# Mutating a minibinder against a SnoaL-like polyketide cyclase

A tryptophan on a helix, with proline-rich loops nearby, marks this site on the target, a SnoaL-like polyketide cyclase from Burkholderiaceae.

Target sequence: MQADQLTQAAAREAVERLYRAFSGKDVALLREAVTPDWEYLPEPPGQASGPDQMIPIFADLASALPDMRIEILDMLIQDHRVGVRAEVSGTQSGPLMGIAATKKAIRFAIHSFHEVRDGRVSKTWHLEDWLSVFRQLDAVPPGVNPPA

Starting binder, 67 residues in three helices: SAEVLRRLVEAIEEAAENGDELYFYYVYQFFRLFSSMPEEEREENAEYKEEFREIVREAQRRSRRQR

Modelled complex:
Amino acid sequence: MQADQLTQAAAREAVERLYRAFSGKDVALLREAVTPDWEYLPEPPGQASGPDQMIPIFADLASALPDMRIEILDMLIQDHRVGVRAEVSGTQSGPLMGIAATKKAIRFAIHSFHEVRDGRVSKTWHLEDWLSVFRQLDAVPPGVNPPA
Amino acid sequence: SAEVLRRLVEAIEEAAENGDELYFYYVYQFFRLFSSMPEEEREENAEYKEEFREIVREAQRRSRRQR
């Protein structure tokens, strides 16, 4: 009971720091939240591990979604593994994945699994609902992905 | 590498023209690959980033006209 509660509390805190770092596009906080060998999966070929892989991505997000917030909707913890259902919201004020700024508010789901090691996140399997983002921003080419 | 970026730009443009659902896959792959490059390499390949942005922007304009 007590040891299991302490393990869950440590895992929750580690993951919460990770999400604060992403929400704030805060590389310094990210370096505290993840291990030096942190994997952000799936990786492009040749992607270096560790928190610094996120520097260019955080820069892009800061330009595109300066008011971005991430809300954790569910967190399930078993031992060193954590599942998170979250929602990202923000106003698209700059280019996002090639999509020219629209000033539209967007809201989309992200689902992730994490592993926690020594009080820090060591692996993240991420999935974002980018199709929803393209639809919200009117960026789906004609004939691609027929309307729902 | 520059070769992979070039092939992705070509694939994105073709997919947009043909209504190919792989469009989203190629767009995401370009974004992740370009973002994973060191700053010097990104600067060397800036022309492909501009082509990528123009293709996506044109798709965005076409989508708005369809509405």

No binder here has been made or tested; all structures and outcomes are computed. Each step mutates the parent, the best design so far.

## Step 1: F24K/Q60I

Problem: Binder Phe24, on helix 2, touches target Leu131, Phe134, Val140 and Val144. Binder Gln60, on helix 3, hydrogen-bonds to the target's Ala100 backbone. How should F24K/Q60I compare with the parent?

Solution: Predicted binding is greatly impaired, and no reliable pose emerges. Lysine's charge probably suits this hydrophobic patch poorly, though either mutation could be responsible.

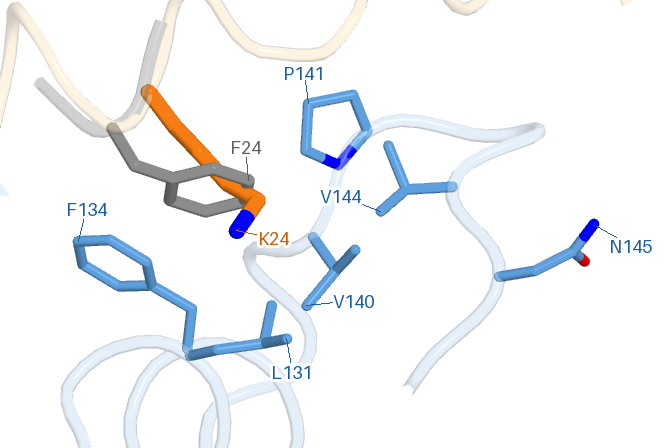
F24K, old side chain gray and new orange, with target residues including Leu131, Phe134 and Val140 in blue. In every panel, a dashed line is a polar contact in that particular model; only those that persist from model to model count as bonds in the text.

## Step 2: F31W

Problem: Binder Phe31, on helix 2, rests against target Met97. Does F31W reduce affinity?

Solution: No, predicted affinity rises sharply, making this the parent. Trp31 keeps target Met97, adds Ile57 and Trp130, and hydrogen-bonds to Asp60. The indole likely fills more space while supplying a donor that phenylalanine lacks.

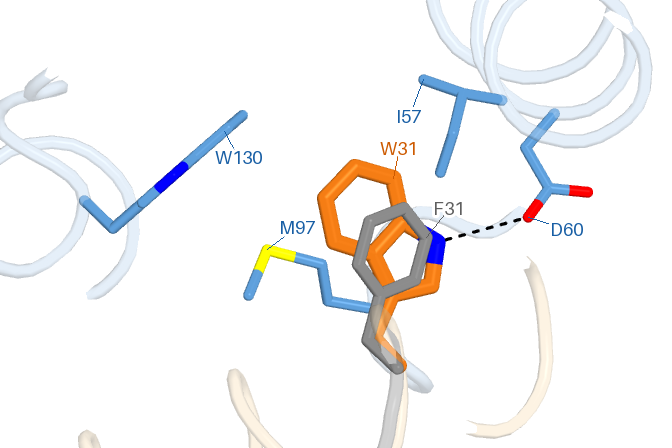
F31W with target Ile57, Asp60, Met97 and Trp130.

## Step 3: L33S/S36L

Problem: On binder helix 2, Leu33 grazes target Pro44 and Ser36 sits against it. Does L33S/S36L compromise recognition?

Solution: Yes, modelled recognition suffers. Leu36 adds target Gln53 and Ile57, but binder Trp31 loses target Trp130. The added bulk may displace the helix.

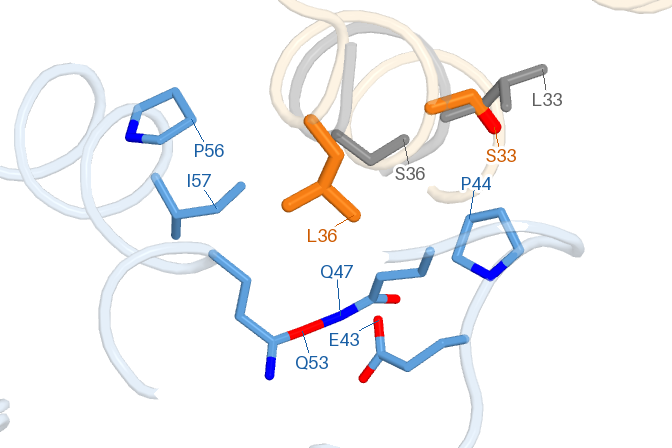
L33S/S36L with target Pro44, Gln53 and Ile57.

## Step 4: W31Q

Problem: Binder Trp31 contacts target Ile57, Asp60, Met97 and Trp130. What is expected of W31Q?

Solution: Binding is predicted to be far weaker. Gln31 keeps target Met97 and the Asp60 hydrogen bond but loses Ile57 and Trp130, suggesting that the bond cannot replace the ring's broad packing.

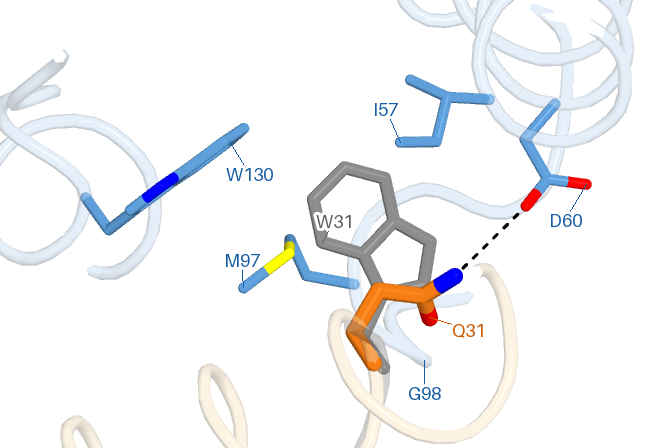
W31Q with target Ile57, Asp60, Met97 and Trp130.

## Step 5: Y28I/W31F

Problem: Binder Tyr28 and Trp31, a helical turn apart, share target Met97 and Trp130. Does Y28I/W31F lower affinity?

Solution: Yes, computed affinity falls steeply. Ile28 keeps both partners, while Phe31 touches only Met97. Undoing step 2 probably explains much of the loss; the effect of Y28I alone is unknown.

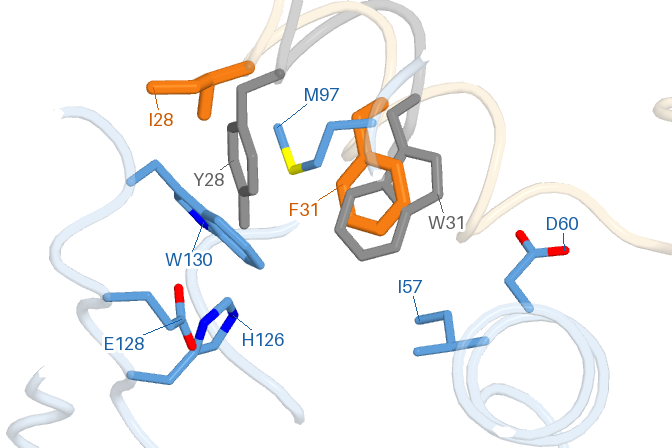
Y28I/W31F with target Ile57, Asp60, Met97 and Trp130.

## Step 6: D20I

Problem: Binder Asp20, in the loop before helix 2, only brushes target Val144. Does D20I compromise recognition?

Solution: Yes, predicted recognition declines. Ile20 is just as peripheral, and elsewhere binder Ser35 and Arg57 lose contacts. The local contacts do not explain why.

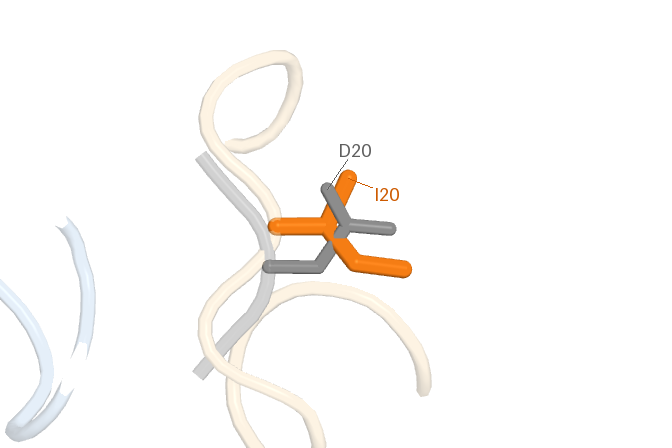
D20I, with no target residue near enough to draw.

## Step 7: S63L

Problem: Binder Ser63, on helix 3, hydrogen-bonds to the backbone of target Asp138 and Val140. How should S63L fare?

Solution: Modelled binding is severely impaired. Leu63 leans on Asp138 but makes neither bond, so this target loop seems to prefer a small hydroxyl to hydrophobic bulk.

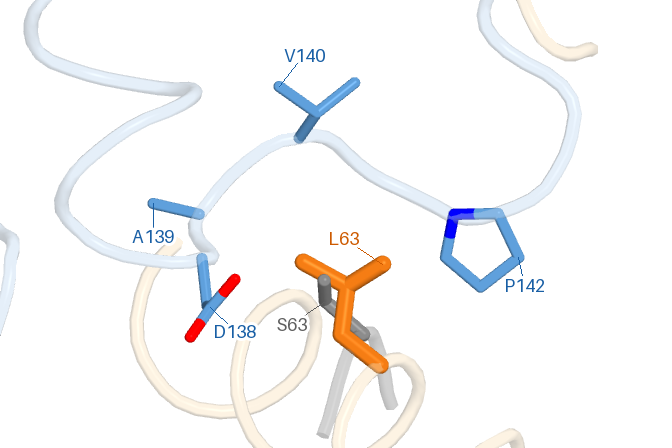
S63L with target Asp138, Ala139 and Val140.

## Step 8: F52N/Q60M

Problem: On binder helix 3, Phe52 covers target Met97 and Gly98, while Gln60 meets target Ala100 and Ala139. Does F52N/Q60M reduce affinity?

Solution: Yes, predicted affinity drops greatly. Asn52 hardly reaches the ring's former partners, and Met60 touches target Ile99 and Ala139 without the Ala100 hydrogen bond. Either loss could matter.

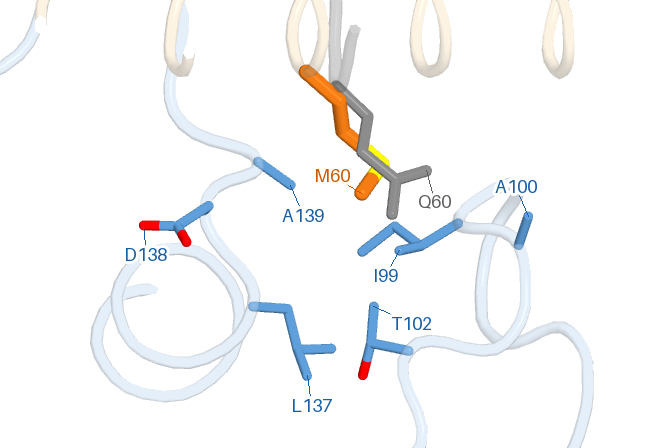
Q60M with target Ile99, Ala100 and Ala139.

## Step 9: E21K

Problem: Binder loop residue Glu21 lightly touches target Val144. Does E21K hinder recognition?

Solution: Yes, computed recognition worsens. Lys21 reaches target Pro146, but binder Trp31 loses target Trp130, and binder Arg32 its bond to target His126. A contact at the rim may come at the centre's expense.

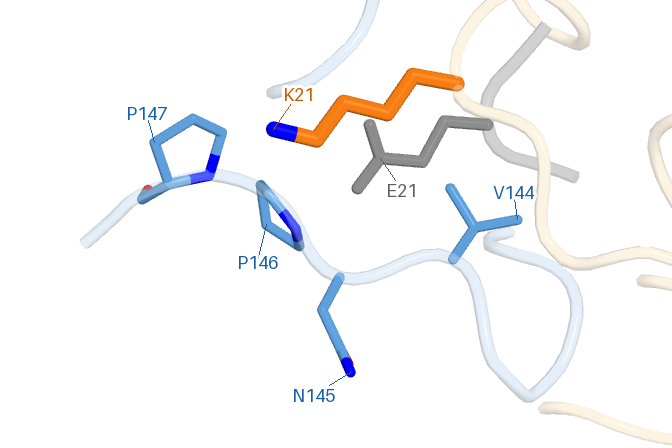
E21K with target Val144 and Pro146.

## Step 10: R57Q

Problem: Binder Arg57, on helix 3, lies against target Ala100. How should R57Q compare with the parent?

Solution: Predicted binding improves, and R57Q joins F31W in the parent. Gln57 keeps Ala100 and hydrogen-bonds to the target's Gly98 backbone, which the shorter, neutral side chain apparently fits better.

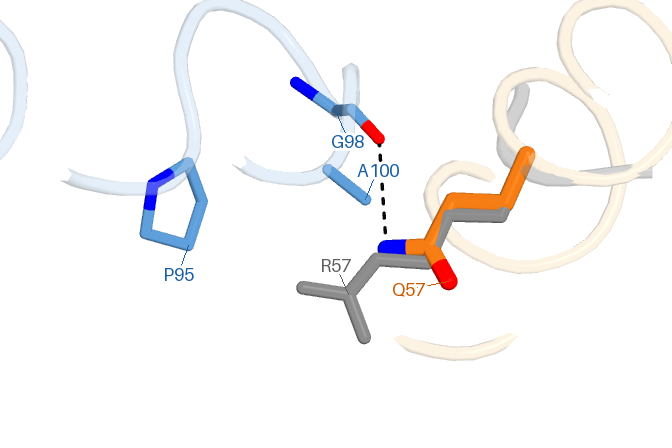
R57Q with target Pro95, Gly98 and Ala100.

## Step 11: V27I/Q60V

Problem: Binder Val27, on helix 2, touches target Met97 and Phe134, and binder Gln60 bonds to target Ala100. Does V27I/Q60V lower affinity?

Solution: Yes, modelled affinity decreases. Ile27 keeps both partners, but Val60 loses Ala100, and binder Gln57 and Ser63 each lose a backbone bond. New bonds from binder Arg64 seemingly cannot compensate.

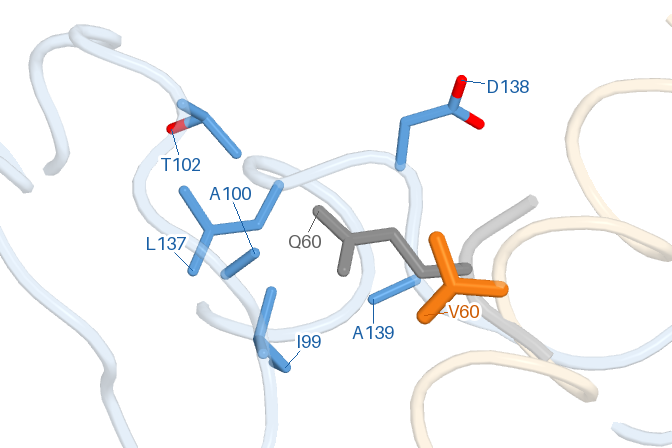
Q60V with target Ile99, Ala100 and Ala139.

## Step 12: F52H

Problem: Binder Phe52 lies over target Met97 and Gly98. Does F52H compromise recognition?

Solution: Yes, predicted recognition is badly compromised, and the binder cannot be placed with confidence. Histidine may be too small and polar to cover the methionine.

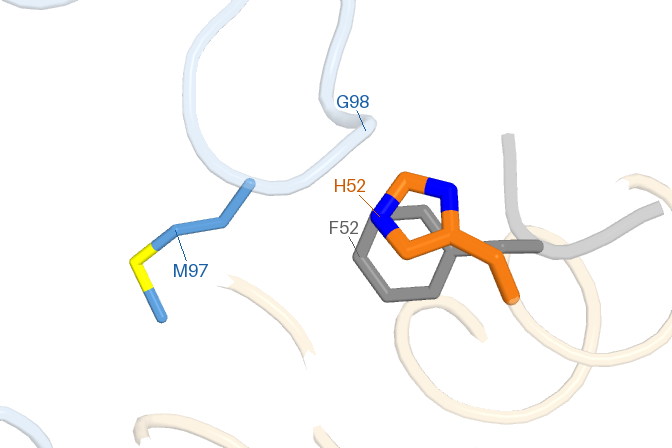
F52H with target Met97 and Gly98.

## Step 13: F52Y

Problem: The parent still has Phe52 against target Met97 and Gly98. What is expected of F52Y?

Solution: Predicted binding is comparable, so the parent stays. Tyr52 keeps both contacts and hydrogen-bonds to the Met97 backbone. The six-membered ring probably does the work, with little net gain from the hydroxyl.

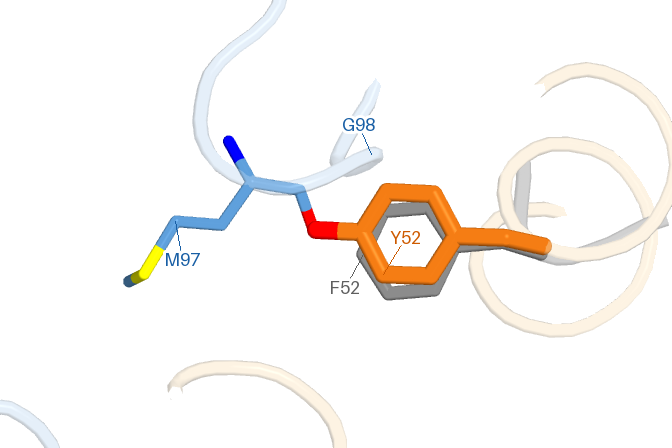
F52Y with target Met97 and Gly98.

## Step 14: F24V/A59T

Problem: Binder Phe24 meets target Leu131, Phe134, Val140 and Val144; binder Ala59, on helix 3, meets target Pro141. Does F24V/A59T reduce affinity?

Solution: No, computed affinity increases, and both mutations enter the parent. Val24 trades target Val140 and Val144 for Trp130, while Thr59 stays on Pro141. Valine may sit more snugly against the target helix, but neither mutation is tried alone.

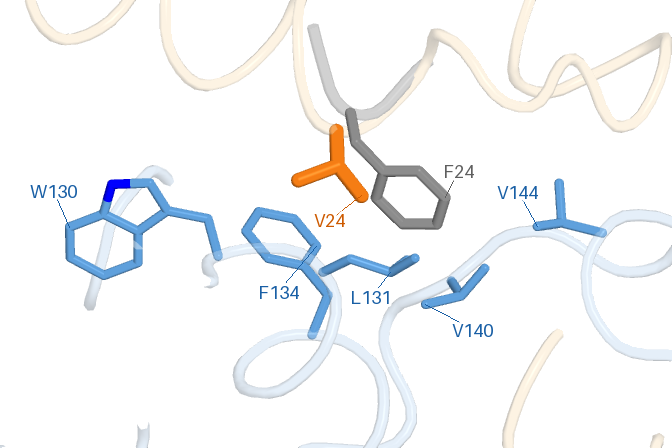
F24V with target Trp130, Leu131 and Phe134.

## Step 15: A16I/R32A

Problem: Binder Ala16, on helix 1, skims target Pro141. Binder Arg32, on helix 2, touches target Tyr40 and Pro44 and hydrogen-bonds to His126. Does A16I/R32A hinder recognition?

Solution: Yes, modelled recognition is far poorer. Ile16 remains marginal, and Ala32 retains only a faint contact with Pro44. Losing arginine's reach is the likelier cause, though the pair leaves this unproven.

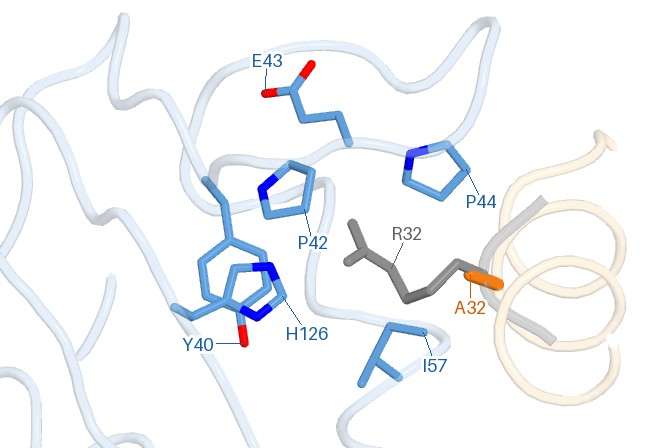
R32A with target Tyr40, Pro44 and His126.

## Step 16: R32Q

Problem: Binder Arg32 spans target Tyr40, Pro44 and His126. How should R32Q fare?

Solution: Binding is expected to be much weaker. Gln32 keeps Pro44 and bonds to the target's Pro42 backbone, but loses Tyr40 and His126. Arginine's length and guanidinium group appear necessary to engage these strand residues.

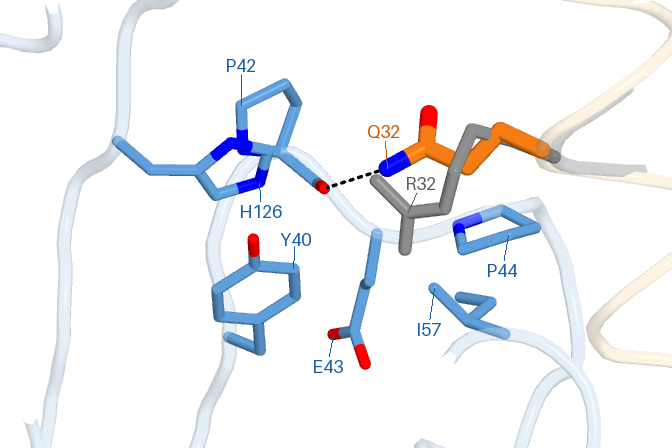
R32Q with target Tyr40, Pro42, Pro44 and His126.

## Step 17: V24D

Problem: Binder Val24 nestles against target Trp130, Leu131 and Phe134. Does V24D lower affinity?

Solution: Yes, predicted affinity falls drastically, leaving no trustworthy model of the complex. Burying a carboxylate among hydrophobic side chains is probably too costly, echoing the lysine in step 1.

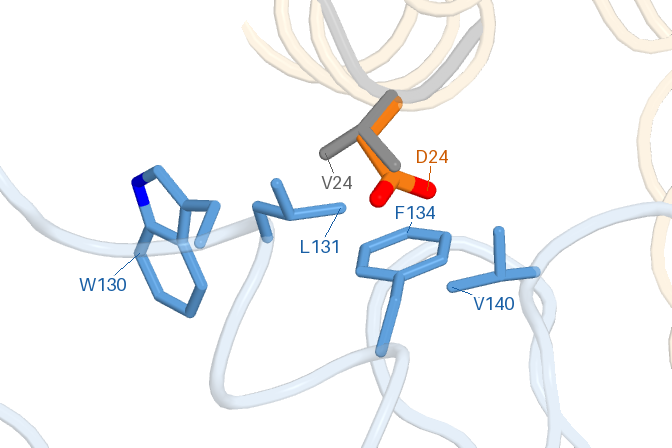
V24D laid onto the parent's pose, with target Trp130, Leu131 and Phe134.

## The resulting design

The best design is the one from step 14, carrying F24V/F31W/R57Q/A59T. It is predicted to bind far better than the starting binder.

Final sequence: SAEVLRRLVEAIEEAAENGDELYVYYVYQFWRLFSSMPEEEREENAEYKEEFREIVQETQRRSRRQR

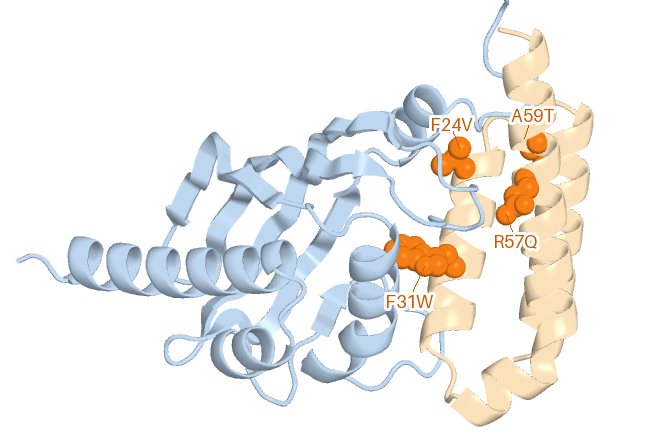
The whole final complex, target pale blue and binder pale orange, with side chains that differ from the start as orange spheres.

## What this target wants

On binder helix 2, the predictions favor tryptophan at 31, which combines broad packing with a hydrogen bond to target Asp60, and arginine at 32, which reaches target Tyr40 and His126. They also favor a hydrophobic residue at 24, with binder Val27 and Tyr28 covering target Met97, Trp130 and Phe134.

On helix 3, they favor phenylalanine or tyrosine at 52, followed by polar side chains that bond to the backbone of the target's loops: Gln57, Ser63 and probably Gln60, which is only ever mutated alongside another residue.

They disfavor charge at binder position 24, smaller side chains at 31, 32 or 52, and hydrophobic replacements for the backbone-binding residues. Both mutations in the binder loop at 20 and 21 also weaken predicted binding, so even a position at the rim is not necessarily free to change.